# Reading a nanobody's interface with a Bacillus PadR regulator

The target, a PadR family transcriptional regulator from Bacillus: MDIVEEIQLLKNKDMDQLTDPAYYILLSVLEARHGYAIMQYVEEISDGEFTVGPATLYTLVKKLEKANLVALLESGDDRRKTYKATEKGESILRSEIERRSRIVEHGKHAFQLLKEKEKSEKKER

The starting nanobody, numbered sequentially rather than by an antibody scheme: QVQLVESGGGLVQPGGRLRLSCAASGFTSSIKMMQWYRQSPGTERELVAAIQMKNGKPDYGDSVKGRFTISRDNAKTTVYLEMNSLKPEDTATYYCSAVTEDEDYWGRGTQVTVSS

Backbone model:
């Protein structure tokens, strides 16, 4: 990889903040999975909150593969397409999990401050 | 001796209609999903439509939404692709695919050509 491509990857923000479908697809291929199994896994781990149709799956997997976050593994006899997260994909996913965790904590803190302010205002009366 | 046989392809004018069929036979495992893909020379294979065999729920690629309809027969052995308002860019070899728990299967394809 030449220096120009490395600079583009460092400045590429298309996959810095994952959409929810992309996030769940990347989770589902931490272990090697084929397309139908990915769809099943996403629905299962989200308790049915998210489902991914075959067309969306096809599009997002191609995007993730192009970004080198997912790799296509050659399957055996039937040549079924099986995907697995790359080391880069796993790293991006870990960063995204931390980002989402921080955003959640910011929200919880804001509501705690609001609750404390309401108690203080009641006490004045 | 699993077979997927596509039929219904042909030459049609822009704005025309075609109906593709894919007959499945010889399967020992239940088919979970059937799909239509297409490929033009020099391009990547593209998902066109899919149908889940359990509930009949369809899904479509953006380029064909509103123009194409996937359906299945009551015996769940044949799927169809109704293609309306055909455009020159729909010209491709169309492939049927069947997804089971263990394997994906592919037909040999049928040619659709949209040209005046």

The site combines a helical face of the target, including Tyr36, Met39, Pro54, Ala55, Tyr58 and Lys62, with loops bearing His34, Arg79 and Arg80. The binder starts with CDR1, CDR2 and framework residues against the helices and an acidic CDR3 around the target's Arg80.

Every structure and outcome here comes from prediction, and nothing has been measured in a laboratory. Each candidate is built on and compared with the baseline, the best design so far.

## CDR3 and the target's Arg80 loop

Problem. The binder takes histidine in place of Glu101 and leucine in place of Glu103. Both glutamates hydrogen-bond through their backbones to the target's Arg80. Is this bad news for predicted binding?

Solution. No, it is good news, and both mutations enter the baseline. His101 grazes the target's His34 and Tyr36, Leu103 packs against Arg79 and Arg80, and the binder's Asp102 gains a salt bridge to Arg80. Leucine plausibly suits the arginines' hydrocarbon stems, though neither mutation is tested alone.

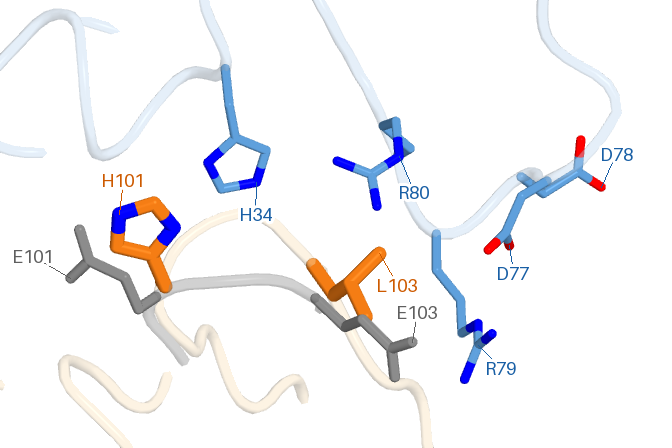
Histidine at 101 and leucine at 103 near the target's His34, Arg79 and Arg80, with old side chains gray, new ones orange and target residues blue. These views use one predicted model apiece and draw its polar contacts as dashes; some don't hold up in repeat predictions, and the text doesn't count them.

Problem. Now take tryptophan in place of Asp102, giving up that salt bridge, and glutamate in place of Asp104, which contacts the target's His34 and the backbone of Arg79. Does predicted binding stay intact?

Solution. No, it is severely impaired, and the binder cannot be placed with confidence. Trading a paired charge for a bulky ring is a plausible cause.

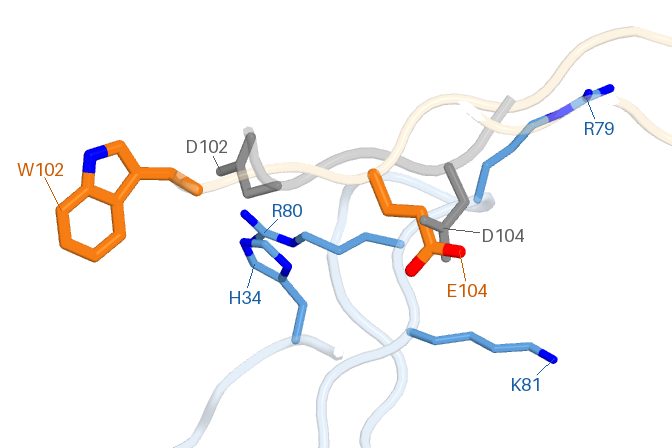
Tryptophan at 102 and glutamate at 104 with the target's His34, Arg79, Arg80 and Lys81.

## Around the target's Tyr36

Problem. This candidate has serine in place of Lys32, a CDR1 residue lying against the target's Tyr36. Is it predicted to bind worse than the baseline?

Solution. Yes, far worse, with no reliable binding arrangement. Lysine can lay a long chain along an aromatic ring, and serine is probably too short to substitute.

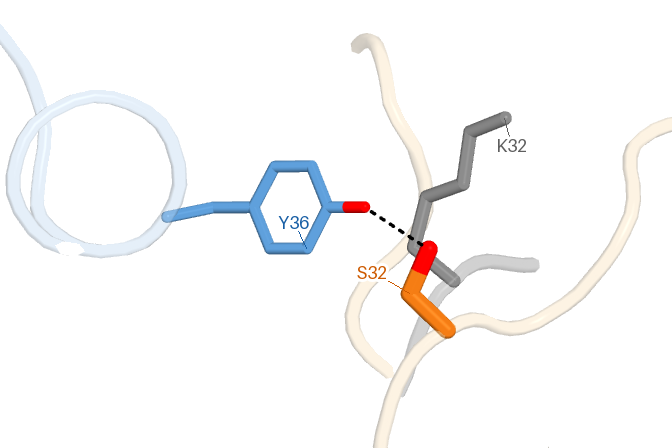
Serine at 32 beside the target's Tyr36.

Problem. Consider phenylalanine in place of Gln52, which only brushes the target's Met39, and glutamate in place of Asp104, which meets His34 and Arg79. Is the predicted binding tighter or looser?

Solution. Tighter, and both mutations are carried forward. Phe52 packs against the target's Tyr36, Met39 and Pro54, and the binder's Met33 regains contact with Met39. Glu104 keeps the backbone bond to Arg79 but leaves His34. Covering a hydrophobic patch with a ring is the likelier benefit, although the pair is not separated. Glutamate's acceptance here also casts suspicion on the earlier Trp102.

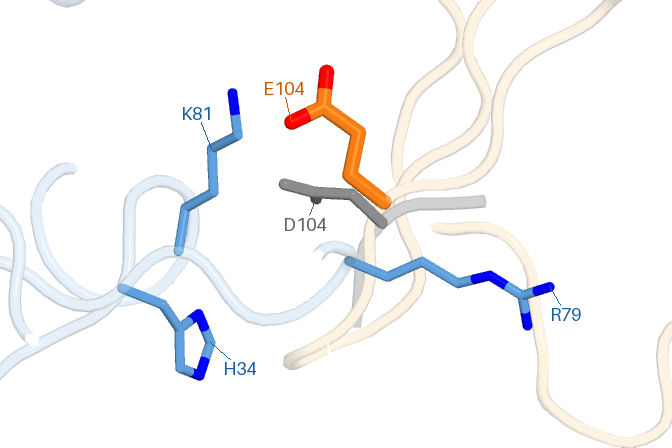
Glutamate at 104 with the target's His34, Arg79 and Lys81.

Problem. Next come isoleucine in place of Val99, which grazes the target's Tyr36, and isoleucine in place of Tyr105, which rests on Arg79. Is that bad news for modelled binding?

Solution. Yes, very bad news. Ile99 still only grazes Tyr36, Ile105 finds no lasting partner, and the binder's Asp102 slips off His34. Losing an aromatic face against arginine may explain the decline.

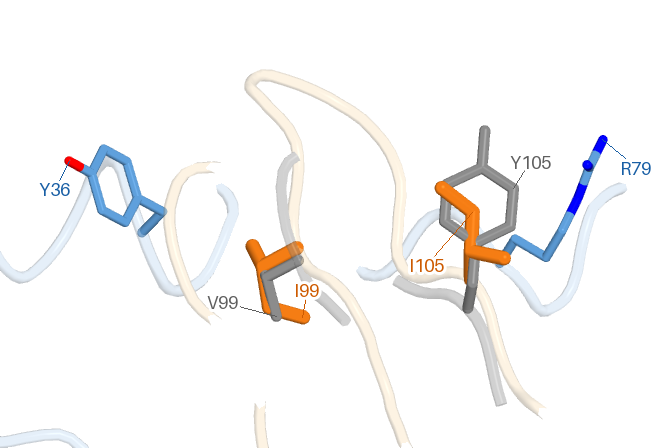
Isoleucines at 99 and 105 with the target's Tyr36 and Arg79.

## The target's loops and helical face

Problem. Take arginine in place of Leu103, which packs on the target's Arg79 and Arg80, and aspartate in place of Glu104, whose backbone pairs with Arg79. Is binding expected to remain intact?

Solution. No, it is impaired. Asp104 forms a salt bridge with the target's Arg80, and several CDR3 backbone groups bond to that residue, but the leucine packing disappears. The binder also loses contacts with the target's His34, Tyr58 and Lys66. A positive charge probably suits this basic loop poorly, and the new bonds appear not to compensate.

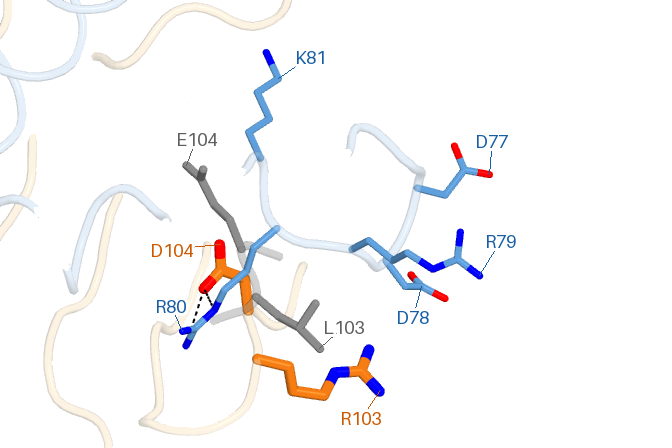
Arginine at 103 and aspartate at 104 beside the target's loop from Asp77 to Lys81.

Problem. Try isoleucine in place of Asp59 and serine in place of Asp102. The first aspartate touches the target's Pro54 and hydrogen-bonds to the backbone of Ala55, while the second meets His34 and pairs with Arg80. Is this candidate worse in the prediction?

Solution. Yes, much worse, and no dependable complex emerges. Two polar anchors go at once, so either could be responsible.

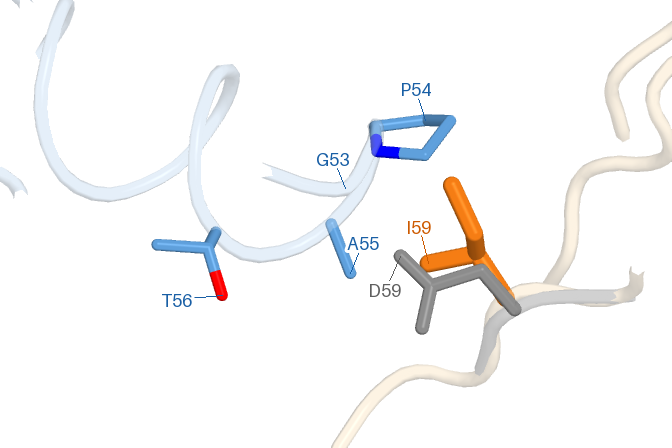
Isoleucine at 59, with the candidate laid onto the earlier design's pose, beside the target's Gly53, Pro54, Ala55 and Thr56.

Problem. Suppose we put tryptophan in place of Val99, which scarcely reaches the target's Tyr36. Should we expect a tighter or a looser binder?

Solution. Neither, since predicted affinity roughly matches the baseline, which keeps valine. Trp99 packs against the target's His34, Gly35, Tyr36 and Leu57, and the binder's His101 bonds to the target's Gln40, while Asp102 loses its packing on His34. There seems to be room for a ring, but added contact does not guarantee a gain.

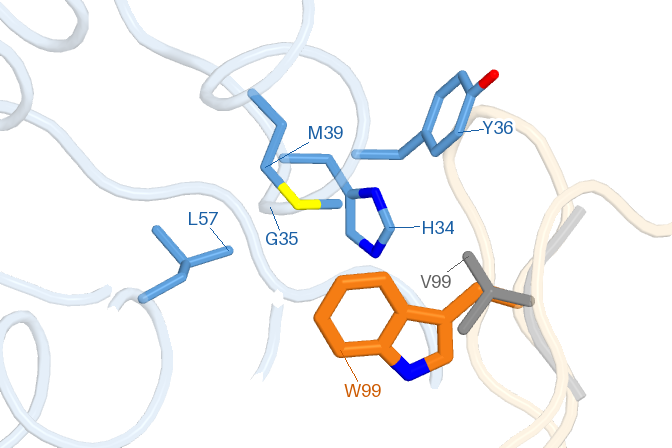
Tryptophan at 99 among the target's His34, Gly35, Tyr36, Met39 and Leu57.

Problem. Here we have valine in place of Ala50, which touches the target's Pro54, and tyrosine in place of Phe52, which covers Tyr36, Met39 and Pro54. Is this bad news for computed binding?

Solution. Yes, the drop is large, and the binder's placement becomes uncertain. Both side chains grow, so crowding near the target's Pro54 is possible, as is an unsatisfied hydroxyl in a nonpolar patch.

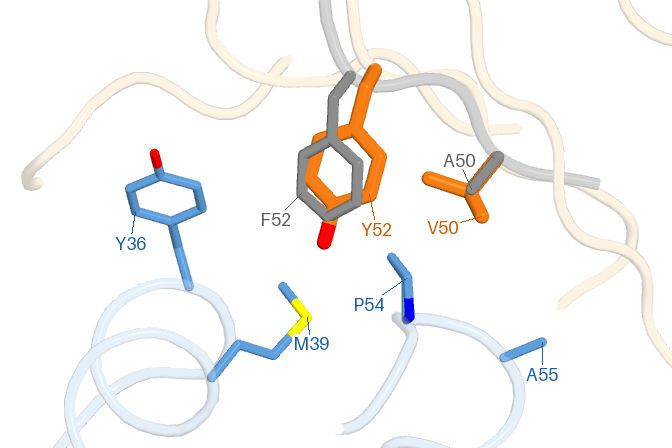
Valine at 50 and tyrosine at 52 with the target's Tyr36, Met39, Pro54 and Ala55.

## CDR3 near the target's His34

Problem. The binder receives glycine in place of Thr100, which has no regular target contact, and asparagine in place of Asp102, the partner of the target's His34 and Arg80. Does modelled binding hold up?

Solution. No, it weakens. Both new residues make only glancing contacts, and the binder's Leu47 leaves the target's Pro54. Asparagine keeps aspartate's shape without its charge, which points to the missing salt bridge, though glycine may also loosen CDR3.

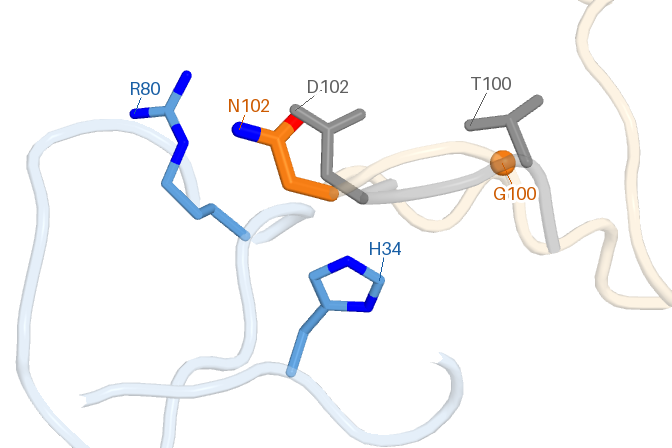
Glycine at 100 and asparagine at 102 with the target's His34 and Arg80.

Problem. Now consider tyrosine in place of that same Asp102, with isoleucine in place of Leu103, which lies on the target's Arg79 and Arg80. Is predicted binding worse?

Solution. Yes, by a wide margin. Ile103 preserves the packing, but Tyr102 merely skims the target's His34, Arg79 and Arg80, and the binder's Leu47 again leaves Pro54. The lost negative charge is once more the leading suspect.

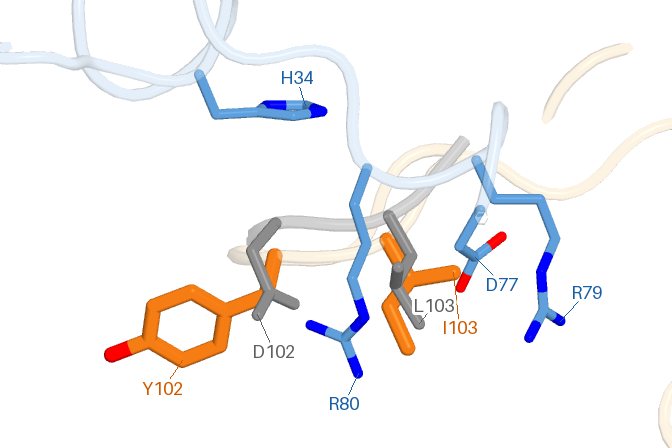
Tyrosine at 102 and isoleucine at 103 with the target's His34, Asp77, Arg79 and Arg80.

## In and around CDR1 and CDR2

Problem. The sole mutation is valine in place of Asp59, which touches the target's Pro54 and bonds to the Ala55 backbone. Is computed binding tighter or looser?

Solution. Far looser, with no trustworthy placement. The target's Ala55 lies near the start of a helix, where exposed backbone amides welcome an aspartate. Neither valine nor the earlier isoleucine can accept that hydrogen bond, which likely explains the loss.

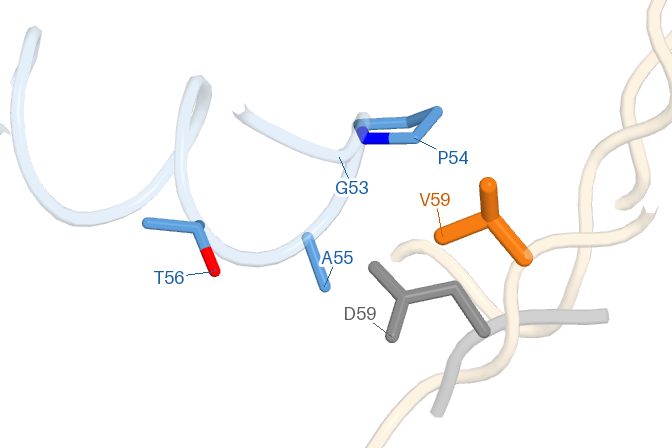
Valine at 59 beside the target's Gly53, Pro54, Ala55 and Thr56.

Problem. Take proline in place of Phe52, the ring on the target's Tyr36, Met39 and Pro54, and aspartate in place of Leu103, which packs on Arg79 and Arg80. Is this bad news for predicted binding?

Solution. Yes, decidedly. Pro52 has no sustained target contact, and Asp103 only brushes Arg80 despite their opposite charges. Losing nonpolar packing on both sides of the site probably accounts for it.

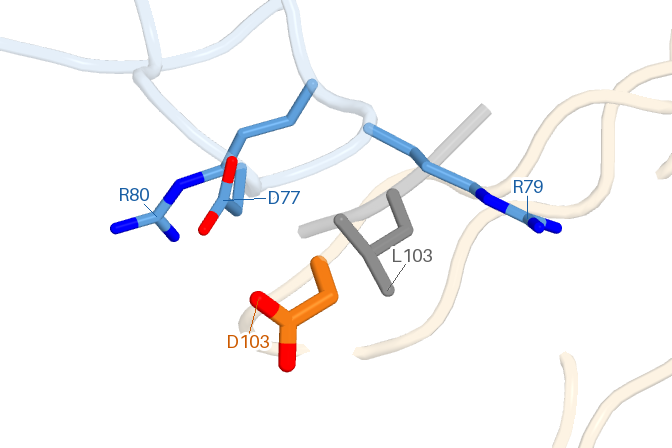
Aspartate at 103 with the target's Asp77, Arg79 and Arg80.

Problem. This candidate has valine in place of Gln35, a binder residue with no persistent target contact. Does it leave predicted binding intact?

Solution. Yes, and it improves it, so valine joins the baseline. Val35 has no persistent target contact either, and the contacts do not explain the gain. It may support the nanobody's own binding surface.

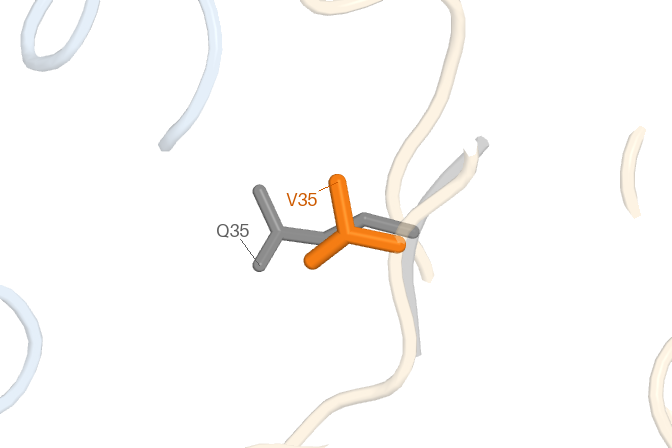
Valine at 35, with no target residue close enough to be drawn.

Problem. Consider proline in place of Phe52, which covers the target's Tyr36, Met39 and Pro54, and alanine in place of Lys57, which has no steady partner on the target. Is binding expected to be worse?

Solution. Yes, far worse. Neither new residue holds a target contact, though the binder's Asp59 gains packing on Ala55. Both Pro52 candidates fall sharply, suggesting that the missing ring, or proline's constraint on CDR2, is the cause.

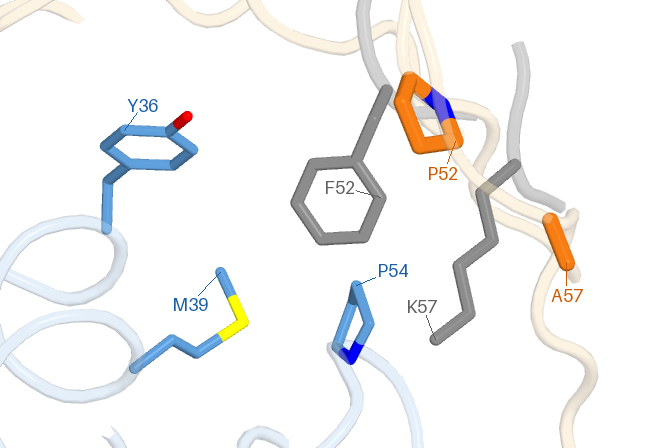
Proline at 52 and alanine at 57 with the target's Tyr36, Met39 and Pro54.

## What this target wants

The best design carries Val35, Phe52, His101, Leu103 and Glu104. It is predicted to bind far better than the starting nanobody, with moderate confidence in the modelled interface.

Its sequence: QVQLVESGGGLVQPGGRLRLSCAASGFTSSIKMMVWYRQSPGTERELVAAIFMKNGKPDYGDSVKGRFTISRDNAKTTVYLEMNSLKPEDTATYYCSAVTHDLEYWGRGTQVTVSS

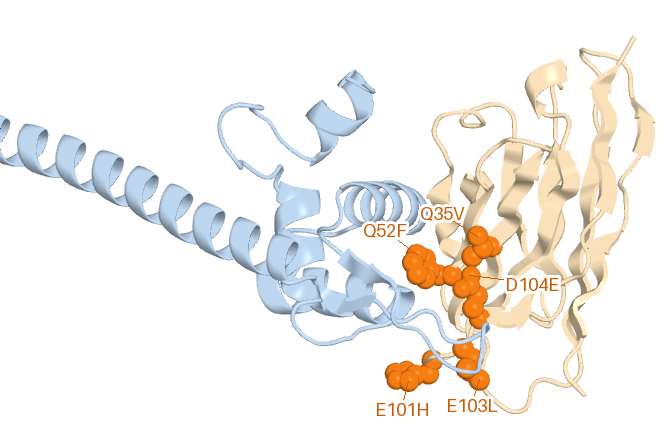
The whole final complex, with the target pale blue, the binder pale orange and side chains that differ from the start as orange spheres.

On the helical face, the predictions favor the binder's long Lys32 against the target's Tyr36, Phe52 across Tyr36, Met39 and Pro54, a small Ala50 beside it, and Asp59 bonding to the Ala55 backbone. The binder's Met33, Tyr37 and Leu47 add packing, and its Glu44 pairs with the target's Lys62 and Lys66, though none of these is varied.

At the target's loops, they favor a negative Asp102 for Arg80, a nonpolar Leu103 along the arginines and an aromatic Tyr105 on Arg79, with His101 and Glu104 supplying backbone bonds. Behind the interface, they prefer valine to glutamine at binder position 35, while tryptophan at 99 brings no clear gain.

Single mutations argue against serine at 32 and valine at 59. Paired mutations suggest, less firmly, avoiding a neutral residue at 102, either charge at 103, proline at 52, loss of the ring at 105, and enlarging 50 and 52 together.